Antibody Fv variants against Chitinophaga GrpE

The target is the GrpE protein from Chitinophaga: MDPLLTLHIRIINQVFELDKKTTAKPELLSLQRNIDRIKQHFEEAGYTILNPLGEPYRETRVDYEASITGDMAAEMEIVNVIKPVVYYTEGGQKSILQKGVVIAAAK

The starting Fv, numbered sequentially along each chain, is: VH: QVQLVQSGAEVKKPGASVKVSCKGSGYTFTSYSLHWVRQAPGQRLEWIGEIFLKPVYAKYNQKFKGRVTLTVDISASTAYMELSSLRSEDTAVYYCARASKSGALAIWGQGTLVTVSS VL: DVVMTQSPLSLPVTPGEPASISCRSSQSVVRSRGKNFLNWYLQKPGQSPQLLIYGVSNRASGVPDRFSGSGSGTDFTLKISRVEAEDVGVYYCMQNAYIPRTFGQGTKVEIK

Backbone model:
């Protein structure tokens, strides 16, 4: 992989962690504005940062890798996201730069 | 042959919403993203956003954030653009377009005129 | 947003003569692999836009070879070697390097 894309993925992962830590904490609202601005710069440059938290778990998805916690059930959902799904789009062509790392559990 | 066919012209009052459809045929619908572009009378083309289909997600021009929603019905091979809180300056022809693998907008719908007047 | 500026905005031509349209971007449209994400469209009267040129210089399928594109970075040119009556309409450049995608103002080519 291009070293620059690798660096950007590492930065995106840190921004994702900051976003998680500051979410729903009123005393950190000013930091969220900076985090959102950084995310927007990546979006404008062709990156897409997807957080599948709360989505139904689908074994057929190729854009994340899941670990199961607890008992298997007919309906599973993503209950934790350790790394986001990262797409890169250049000239309309989309590629997966990073598979998400998620934890799924029974609904 | 690849086609994008849009819904018909709409006349709306300020404050209303409009939902324009775009039906794709002649290709594997989920293999390409769809873009939405508008053109107000006498003005340049303006990009609204893009919807991807594997998985389904959208990217928006921040100018329209909060007022536009892009959705898709894969089983009907149809994409939708809904624009809310309409104003007179939203009067325009709205196009859907499919990108080629090069990213260029090679296939365009016929356009849908949306008129917003009191 | 990347601002695309076209010149001229109006271009009356005599059939058989050449035409040249300039497009300038407010920042480079070159991405990491050195590719320029610059496209040209023609909108004929009463019609949807149609793709002419993608990636600066590549003609779209069915586009006559009298159309050619050139340039890099921030400066781009569309040339029509001999204008025909069917070439009338408004020509737009578009950058596809950054979101939002942006178009130039358009250059209206008409027969004088």
């Amino acid at each position: 992989m291009d070293p620059l894309l690798t660096l950007h993925i590492r930065i995106i992962n840190q921004v994702f962690e900051l976003d998680k830590k500051t979410t729903a904490k009123p005393e950190l609202l000013s930091l969220q504005r900076n985090i959102d601005r950084i995310k927007q710069h990546f979006e404008e440059a062709g990156y897409t940062i997807l957080n599948p938290l709360g989505e139904p778990y689908r074994e057929t998805r190729v854009d994340y890798e899941a670990s199961i916690t607890g008992d298997m059930a007919a309906e599973m959902e993503i209950v934790n996201v350790i790394k986001p799904v990262v797409y890169y789009t250049e000239g309309g062509q989309k590629s997966i730069l990073q598979k998400g790392v998620v934890i799924a559990a029974a609904k | 042959q690849v086609q994008l066919v849009q819904s018909g012209a709409e006349v709306k009052k300020p404050g209303a919403s409009v939902k324009v459809s775009c039906k794709g045929s002649g290709y594997t619908f989920t293999s390409y993203s769809l873009h939405w572009v508008r053109q107000a009378p006498g003005q340049r083309l303006e990009w609204i956003g893009e919807i991807f289909l594997k998985p389904v997600y959208a990217k928006y021009n921040q100018k329209f954030k909060g007022r536009v929603t892009l959705t898709v019905d894969i089983s009907a091979s149809t994409a939708y653009m809904e624009l809310s809180s309409l104003r007179s300056e939203d009067t325009a022809v709205y196009y859907c377009a499919r990108a080629s693998k090069s990213g260029a907008l090679a296939i365009w719908g016929q356009g849908t005129l949306v008129t917003v007047s009191s | 947003d990347v601002v695309m500026t076209q010149s001229p905005l109006s271009l009356p031509v005599t059939p058989g003569e050449p035409a040249s349209i300039s497009c300038r971007s407010s920042q480079s449209v070159v991405r990491s692999r050195g590719k320029n994400f610059l496209n040209w469209y023609l909108q004929k009267p009463g019609q949807s836009p149609q793709l002419l040129i993608y990636g600066v210089s590549n003609r779209a399928s069915g586009v006559p070879d009298r159309f050619s594109g050139s340039g890099s970075g921030t400066d781009f040119t569309l040339k029509i070697s001999r204008v025909e009556a069917e070439d009338v309409g408004v020509y737009y450049c578009m950058q596809n390097a950054y979101i939002p995608r942006t178009f130039g103002q358009g250059t209206k080519v008409e027969i004088k």

All structures and binding outcomes are computed predictions, untested by experiment.

The first variant has alanine in place of heavy Pro55 and aspartate in place of heavy Lys101. The bottom line is much poorer predicted binding. In the starting design, Pro55 in CDR-H2 rests against target Tyr87, and Lys101 in CDR-H3 makes a backbone hydrogen bond to target Gln93. The variant cannot be placed reliably, and neither mutation can be singled out.

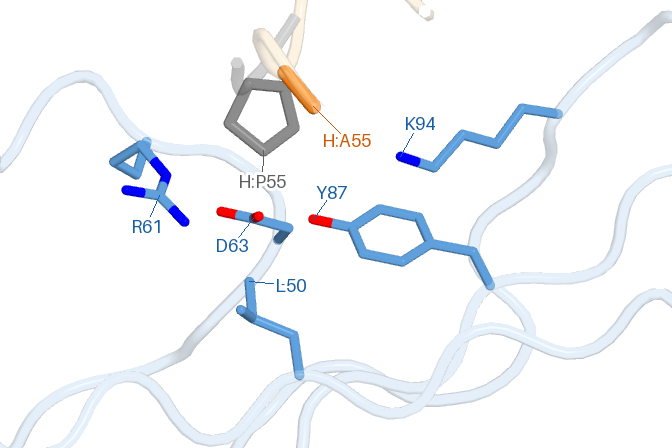
Alanine (orange) replaces heavy Pro55 (gray) near target Leu50, Tyr87 and Lys94 (blue). Only one of the repeated predictions is pictured each time, with dashes for its possible hydrogen bonds; a bond that most other predictions lack is treated as absent in the text.

With leucine in place of heavy Pro55 and lysine in place of light Phe37, the predicted direction of binding is sharply downward. The mutations remove rings that lie against target Tyr87 and target Glu90 and Gly91, respectively. No dependable complex shows what replaces that packing.

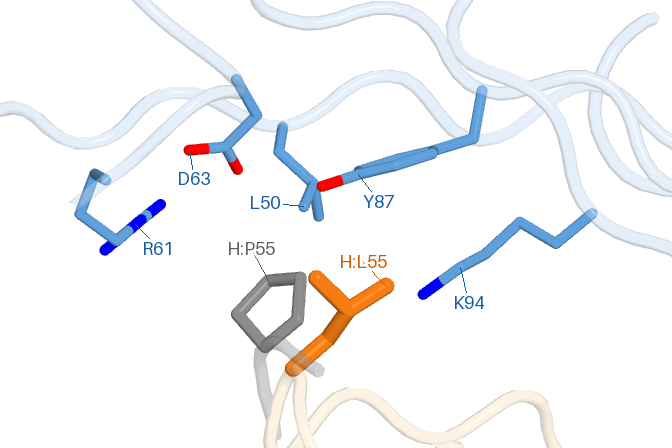
Leucine at heavy 55 is overlaid on the earlier pose near target Leu50 and Tyr87.

Isoleucine in place of light Ser32 and tyrosine in place of light Phe37, both in CDR-L1, give a tighter predicted grip. Where serine only grazes the target, isoleucine packs against its Asp2, Leu4 and Leu5 and makes a backbone hydrogen bond to its Glu90. Tyrosine keeps the ring packing and also hydrogen-bonds to Glu90. Either gain may outweigh the accompanying loss of the heavy Lys101 bond. This variant becomes the incumbent, on which further mutations are made.

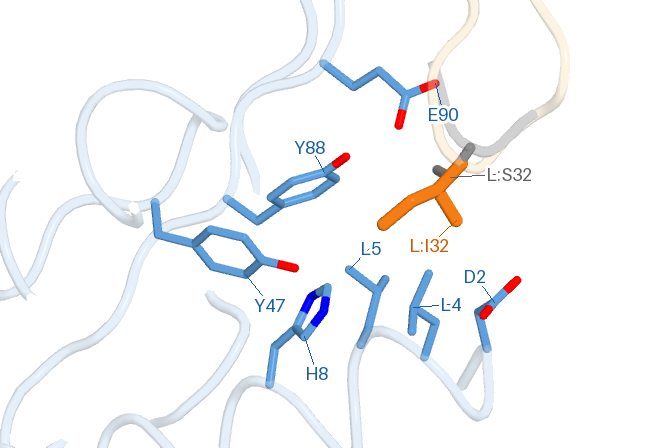
Isoleucine replaces light Ser32 near target Asp2, Leu4 and Leu5.

With glutamate in place of heavy Pro55 and valine in place of heavy Lys59, modelled binding moves far below the incumbent's. Valine cannot reproduce the lysine's salt bridge to target Glu43 or its hydrogen bonds to target Thr48 and the nearby backbone. This may contribute, although the variant's placement is uncertain.

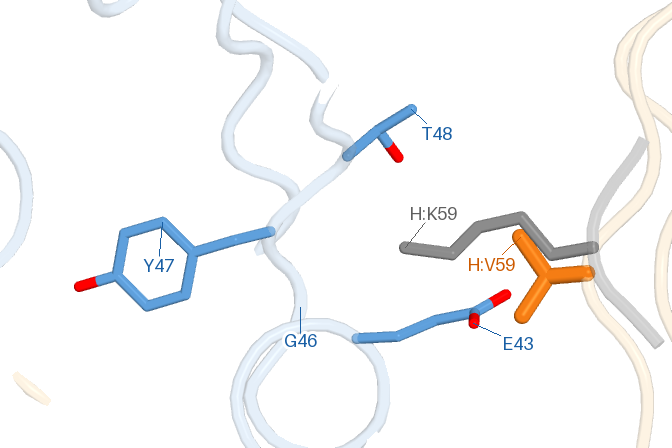
Valine replaces heavy Lys59 near target Glu43, Tyr47 and Thr48.

For serine in place of heavy Lys59 alone, the result is poorer predicted binding. Serine makes no lasting contact, which suggests that reaching target Glu43, Tyr47 and Thr48 takes a long hydrogen-bond donor.

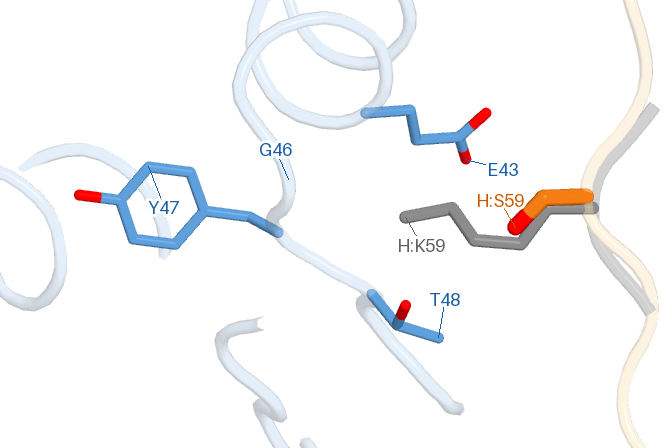
Serine replaces heavy Lys59 near target Glu43, Tyr47 and Thr48.

Tryptophan in place of heavy Pro55 and lysine in place of light Ala97 send predicted binding steeply downward. Ala97, in CDR-L3, has no persistent target contact to lose. Added bulk at either site may disturb the loops, but no trustworthy structure is available to check.

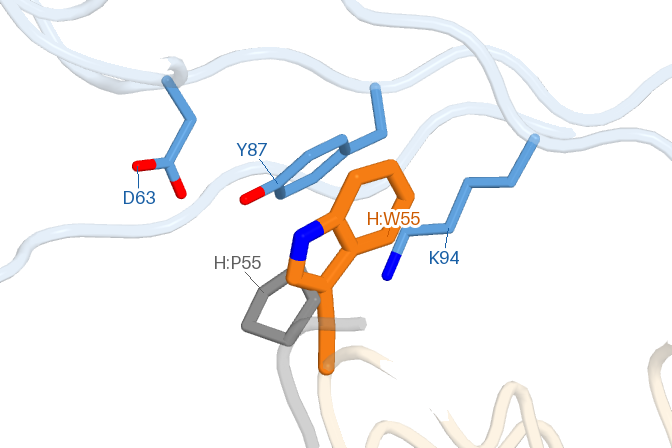
Tryptophan replaces heavy Pro55 near target Asp63, Tyr87 and Lys94.

With proline in place of heavy Lys54 and phenylalanine in place of light Tyr37, the predicted grip is far looser, and the binding mode is unresolved. Phenylalanine lacks the hydroxyl that bonds to target Glu90, while proline may distort the backbone that bonds to target Lys94.

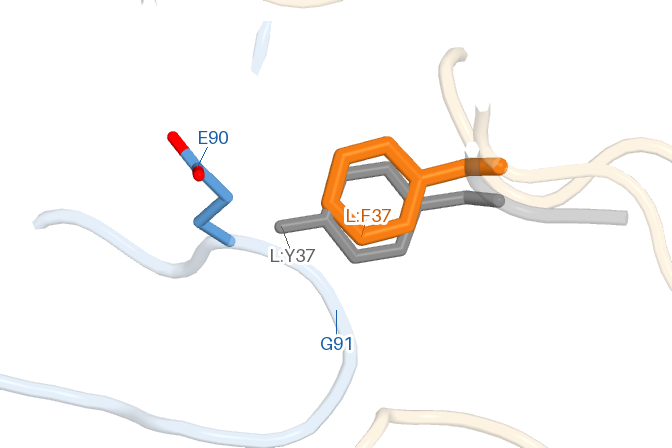
Phenylalanine replaces light Tyr37 near target Glu90 and Gly91.

Asparagine in place of heavy Tyr57 and isoleucine in place of light Ala97 move modelled binding far downward. The tyrosine ring that lies against target Thr48 and Lys94 is gone, and position 97 is again enlarged. The model settles on no clear arrangement, and either change could be responsible.

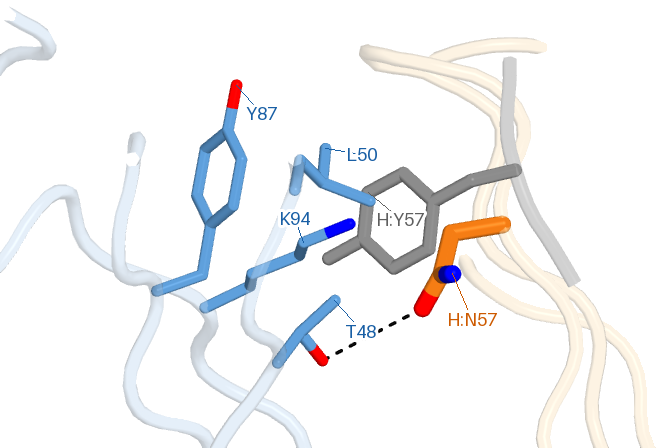
Asparagine replaces heavy Tyr57 near target Thr48, Leu50 and Lys94.

The verdict on aspartate in place of heavy Phe52 is greatly improved predicted binding. Phenylalanine merely leans on target Lys94, whereas aspartate forms a salt bridge with it, so charge pairing is the likely cause. Elsewhere, heavy Tyr57 gains a hydrogen bond to target Glu43, heavy Lys59 loses its salt bridge there, and heavy Lys101 regains its backbone bond. This variant becomes the incumbent.

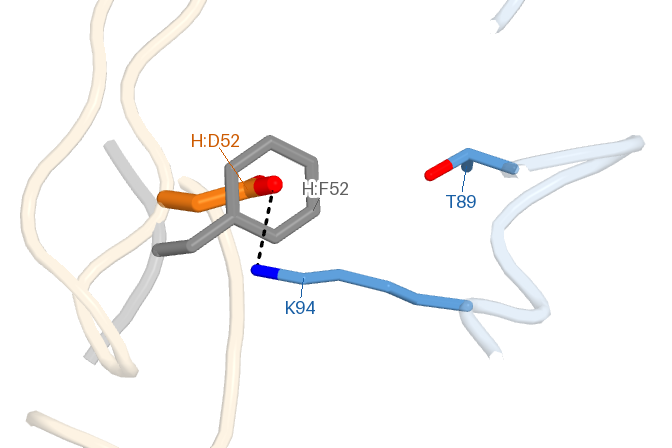
Aspartate replaces heavy Phe52 near target Thr89 and Lys94.

For serine in place of light Arg33 and leucine in place of light Ile99, the predicted direction is upward. Serine keeps the backbone bond to target Glu90 and adds a side-chain hydrogen bond, giving up arginine's packing there and its bond to target Gln93. Leucine, in CDR-L3, retains the contacts with target Glu44 and extends its packing to Glu43. Their separate contributions are unknown, and both are carried forward.

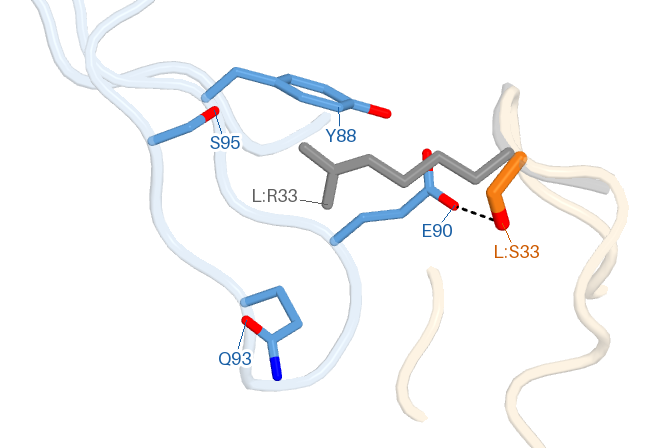
Serine replaces light Arg33 near target Glu90 and Gln93.

With asparagine in place of heavy Tyr57 and glycine in place of light Arg101, the expected grip is looser. Asparagine only brushes target Thr48 and Leu50, which tyrosine packs against, so lost packing is a plausible cause. Neither residue at light 101 steadily touches the target, though an indirect effect remains possible.

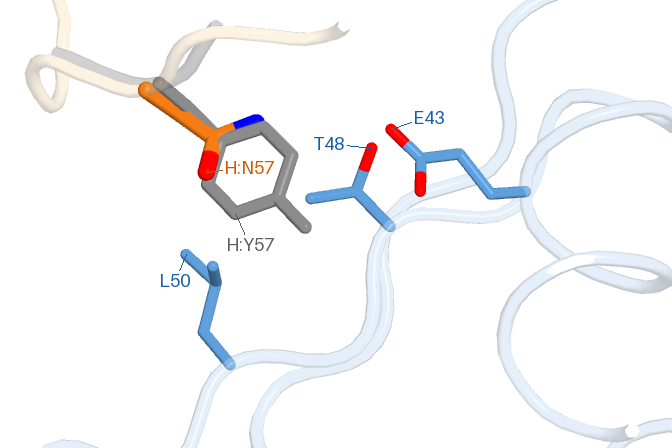
Asparagine replaces heavy Tyr57 near target Glu43, Thr48 and Leu50.

Asparagine in place of heavy Lys54 and leucine in place of light Ile32 move modelled binding neither clearly up nor down. The backbone bonds to target Lys94 and Glu90 both survive, which may explain the tolerance. Leucine still meets target Leu5, exchanging Asp2 and Leu4 for Tyr88. The incumbent is retained.

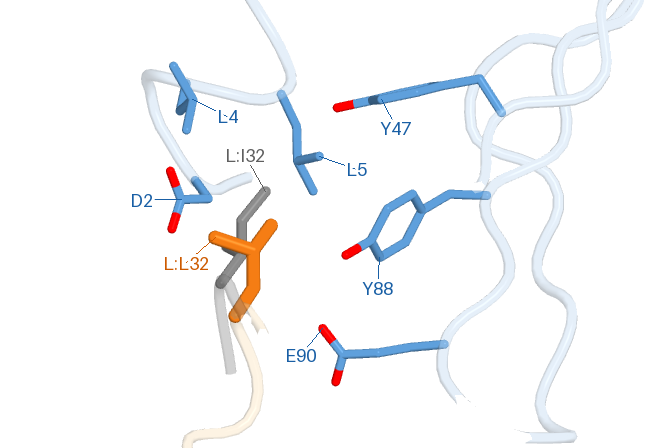
Leucine replaces light Ile32 near target Leu5, Tyr88 and Glu90.

Histidine in place of light Arg31 and isoleucine in place of light Tyr98 amount to much poorer predicted binding. Histidine still bonds to target Tyr88 but loses arginine's packing on target Ala45 and the hydrogen bond to its backbone. Light position 98 shifts from Ala45 to target Glu44. Releasing Ala45 may be the shared cost, although contacts also change elsewhere.

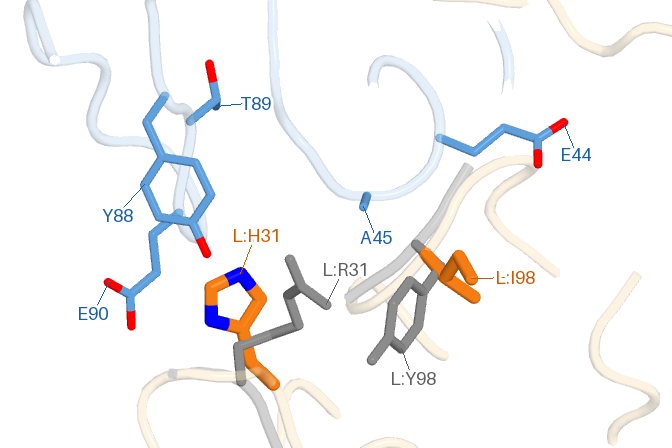
Histidine and isoleucine replace light Arg31 and Tyr98 near target Glu44, Ala45 and Tyr88.

With threonine in place of heavy Ser102 and arginine in place of light Tyr37, predicted binding heads downward. Threonine preserves a backbone bond to target Gly92. Arginine keeps tyrosine's packing and swaps its hydrogen bond to target Glu90 for a salt bridge. These contacts do not explain the decline.

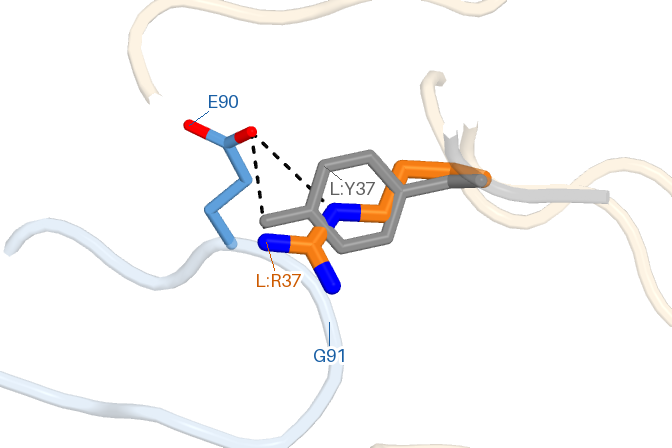
Arginine replaces light Tyr37 near target Glu90 and Gly91.

Tyrosine in place of heavy Pro55 and lysine in place of light Ser33 leave the predicted grip far looser. Tyrosine keeps target Tyr87 and reaches Lys94 and Ile96, but leaves Leu50. Heavy Lys54 loses its backbone bond and heavy Tyr57 its Leu50 contact, suggesting a displaced CDR-H2. The new lysine also gives up serine's side-chain bond to target Glu90.

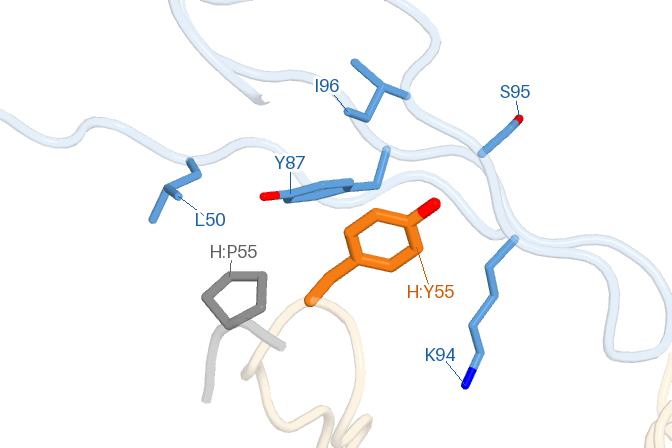
Tyrosine replaces heavy Pro55 near target Tyr87, Lys94 and Ile96.

The best design combines heavy Asp52 with light Ile32, Ser33, Tyr37 and Leu99. It has a confidently modelled interface and is predicted to bind far better than the start: VH: QVQLVQSGAEVKKPGASVKVSCKGSGYTFTSYSLHWVRQAPGQRLEWIGEIDLKPVYAKYNQKFKGRVTLTVDISASTAYMELSSLRSEDTAVYYCARASKSGALAIWGQGTLVTVSS VL: DVVMTQSPLSLPVTPGEPASISCRSSQSVVRISGKNYLNWYLQKPGQSPQLLIYGVSNRASGVPDRFSGSGSGTDFTLKISRVEAEDVGVYYCMQNAYLPRTFGQGTKVEIK

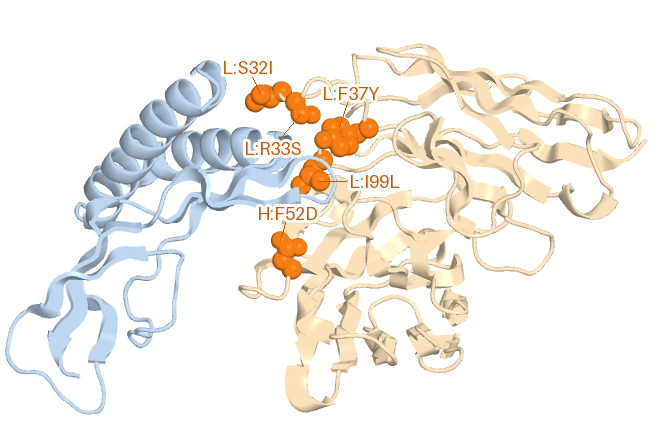
The final complex shows the target in pale blue, the binder in pale orange and the mutated side chains as orange spheres.

On the heavy chain, the predictions favor aspartate at 52 opposite target Lys94 and a long donor, lysine, at 59 beside target Tyr47 and Thr48. Both preferences rest on single mutations. Paired mutations suggest keeping compact Pro55 and aromatic Tyr57 over target Thr48, Leu50 and Tyr87.

On the light chain, again from paired changes, they favor Arg31 and Tyr98 against target Ala45, aliphatic residues at 32 and 99 against the target's helices, and hydroxyl groups at 33 and 37 for target Glu90. They weigh against positive charge at 33 or 37 despite that acidic partner, and against bulk at light 97, proline at heavy 54 and each tested replacement of heavy Pro55.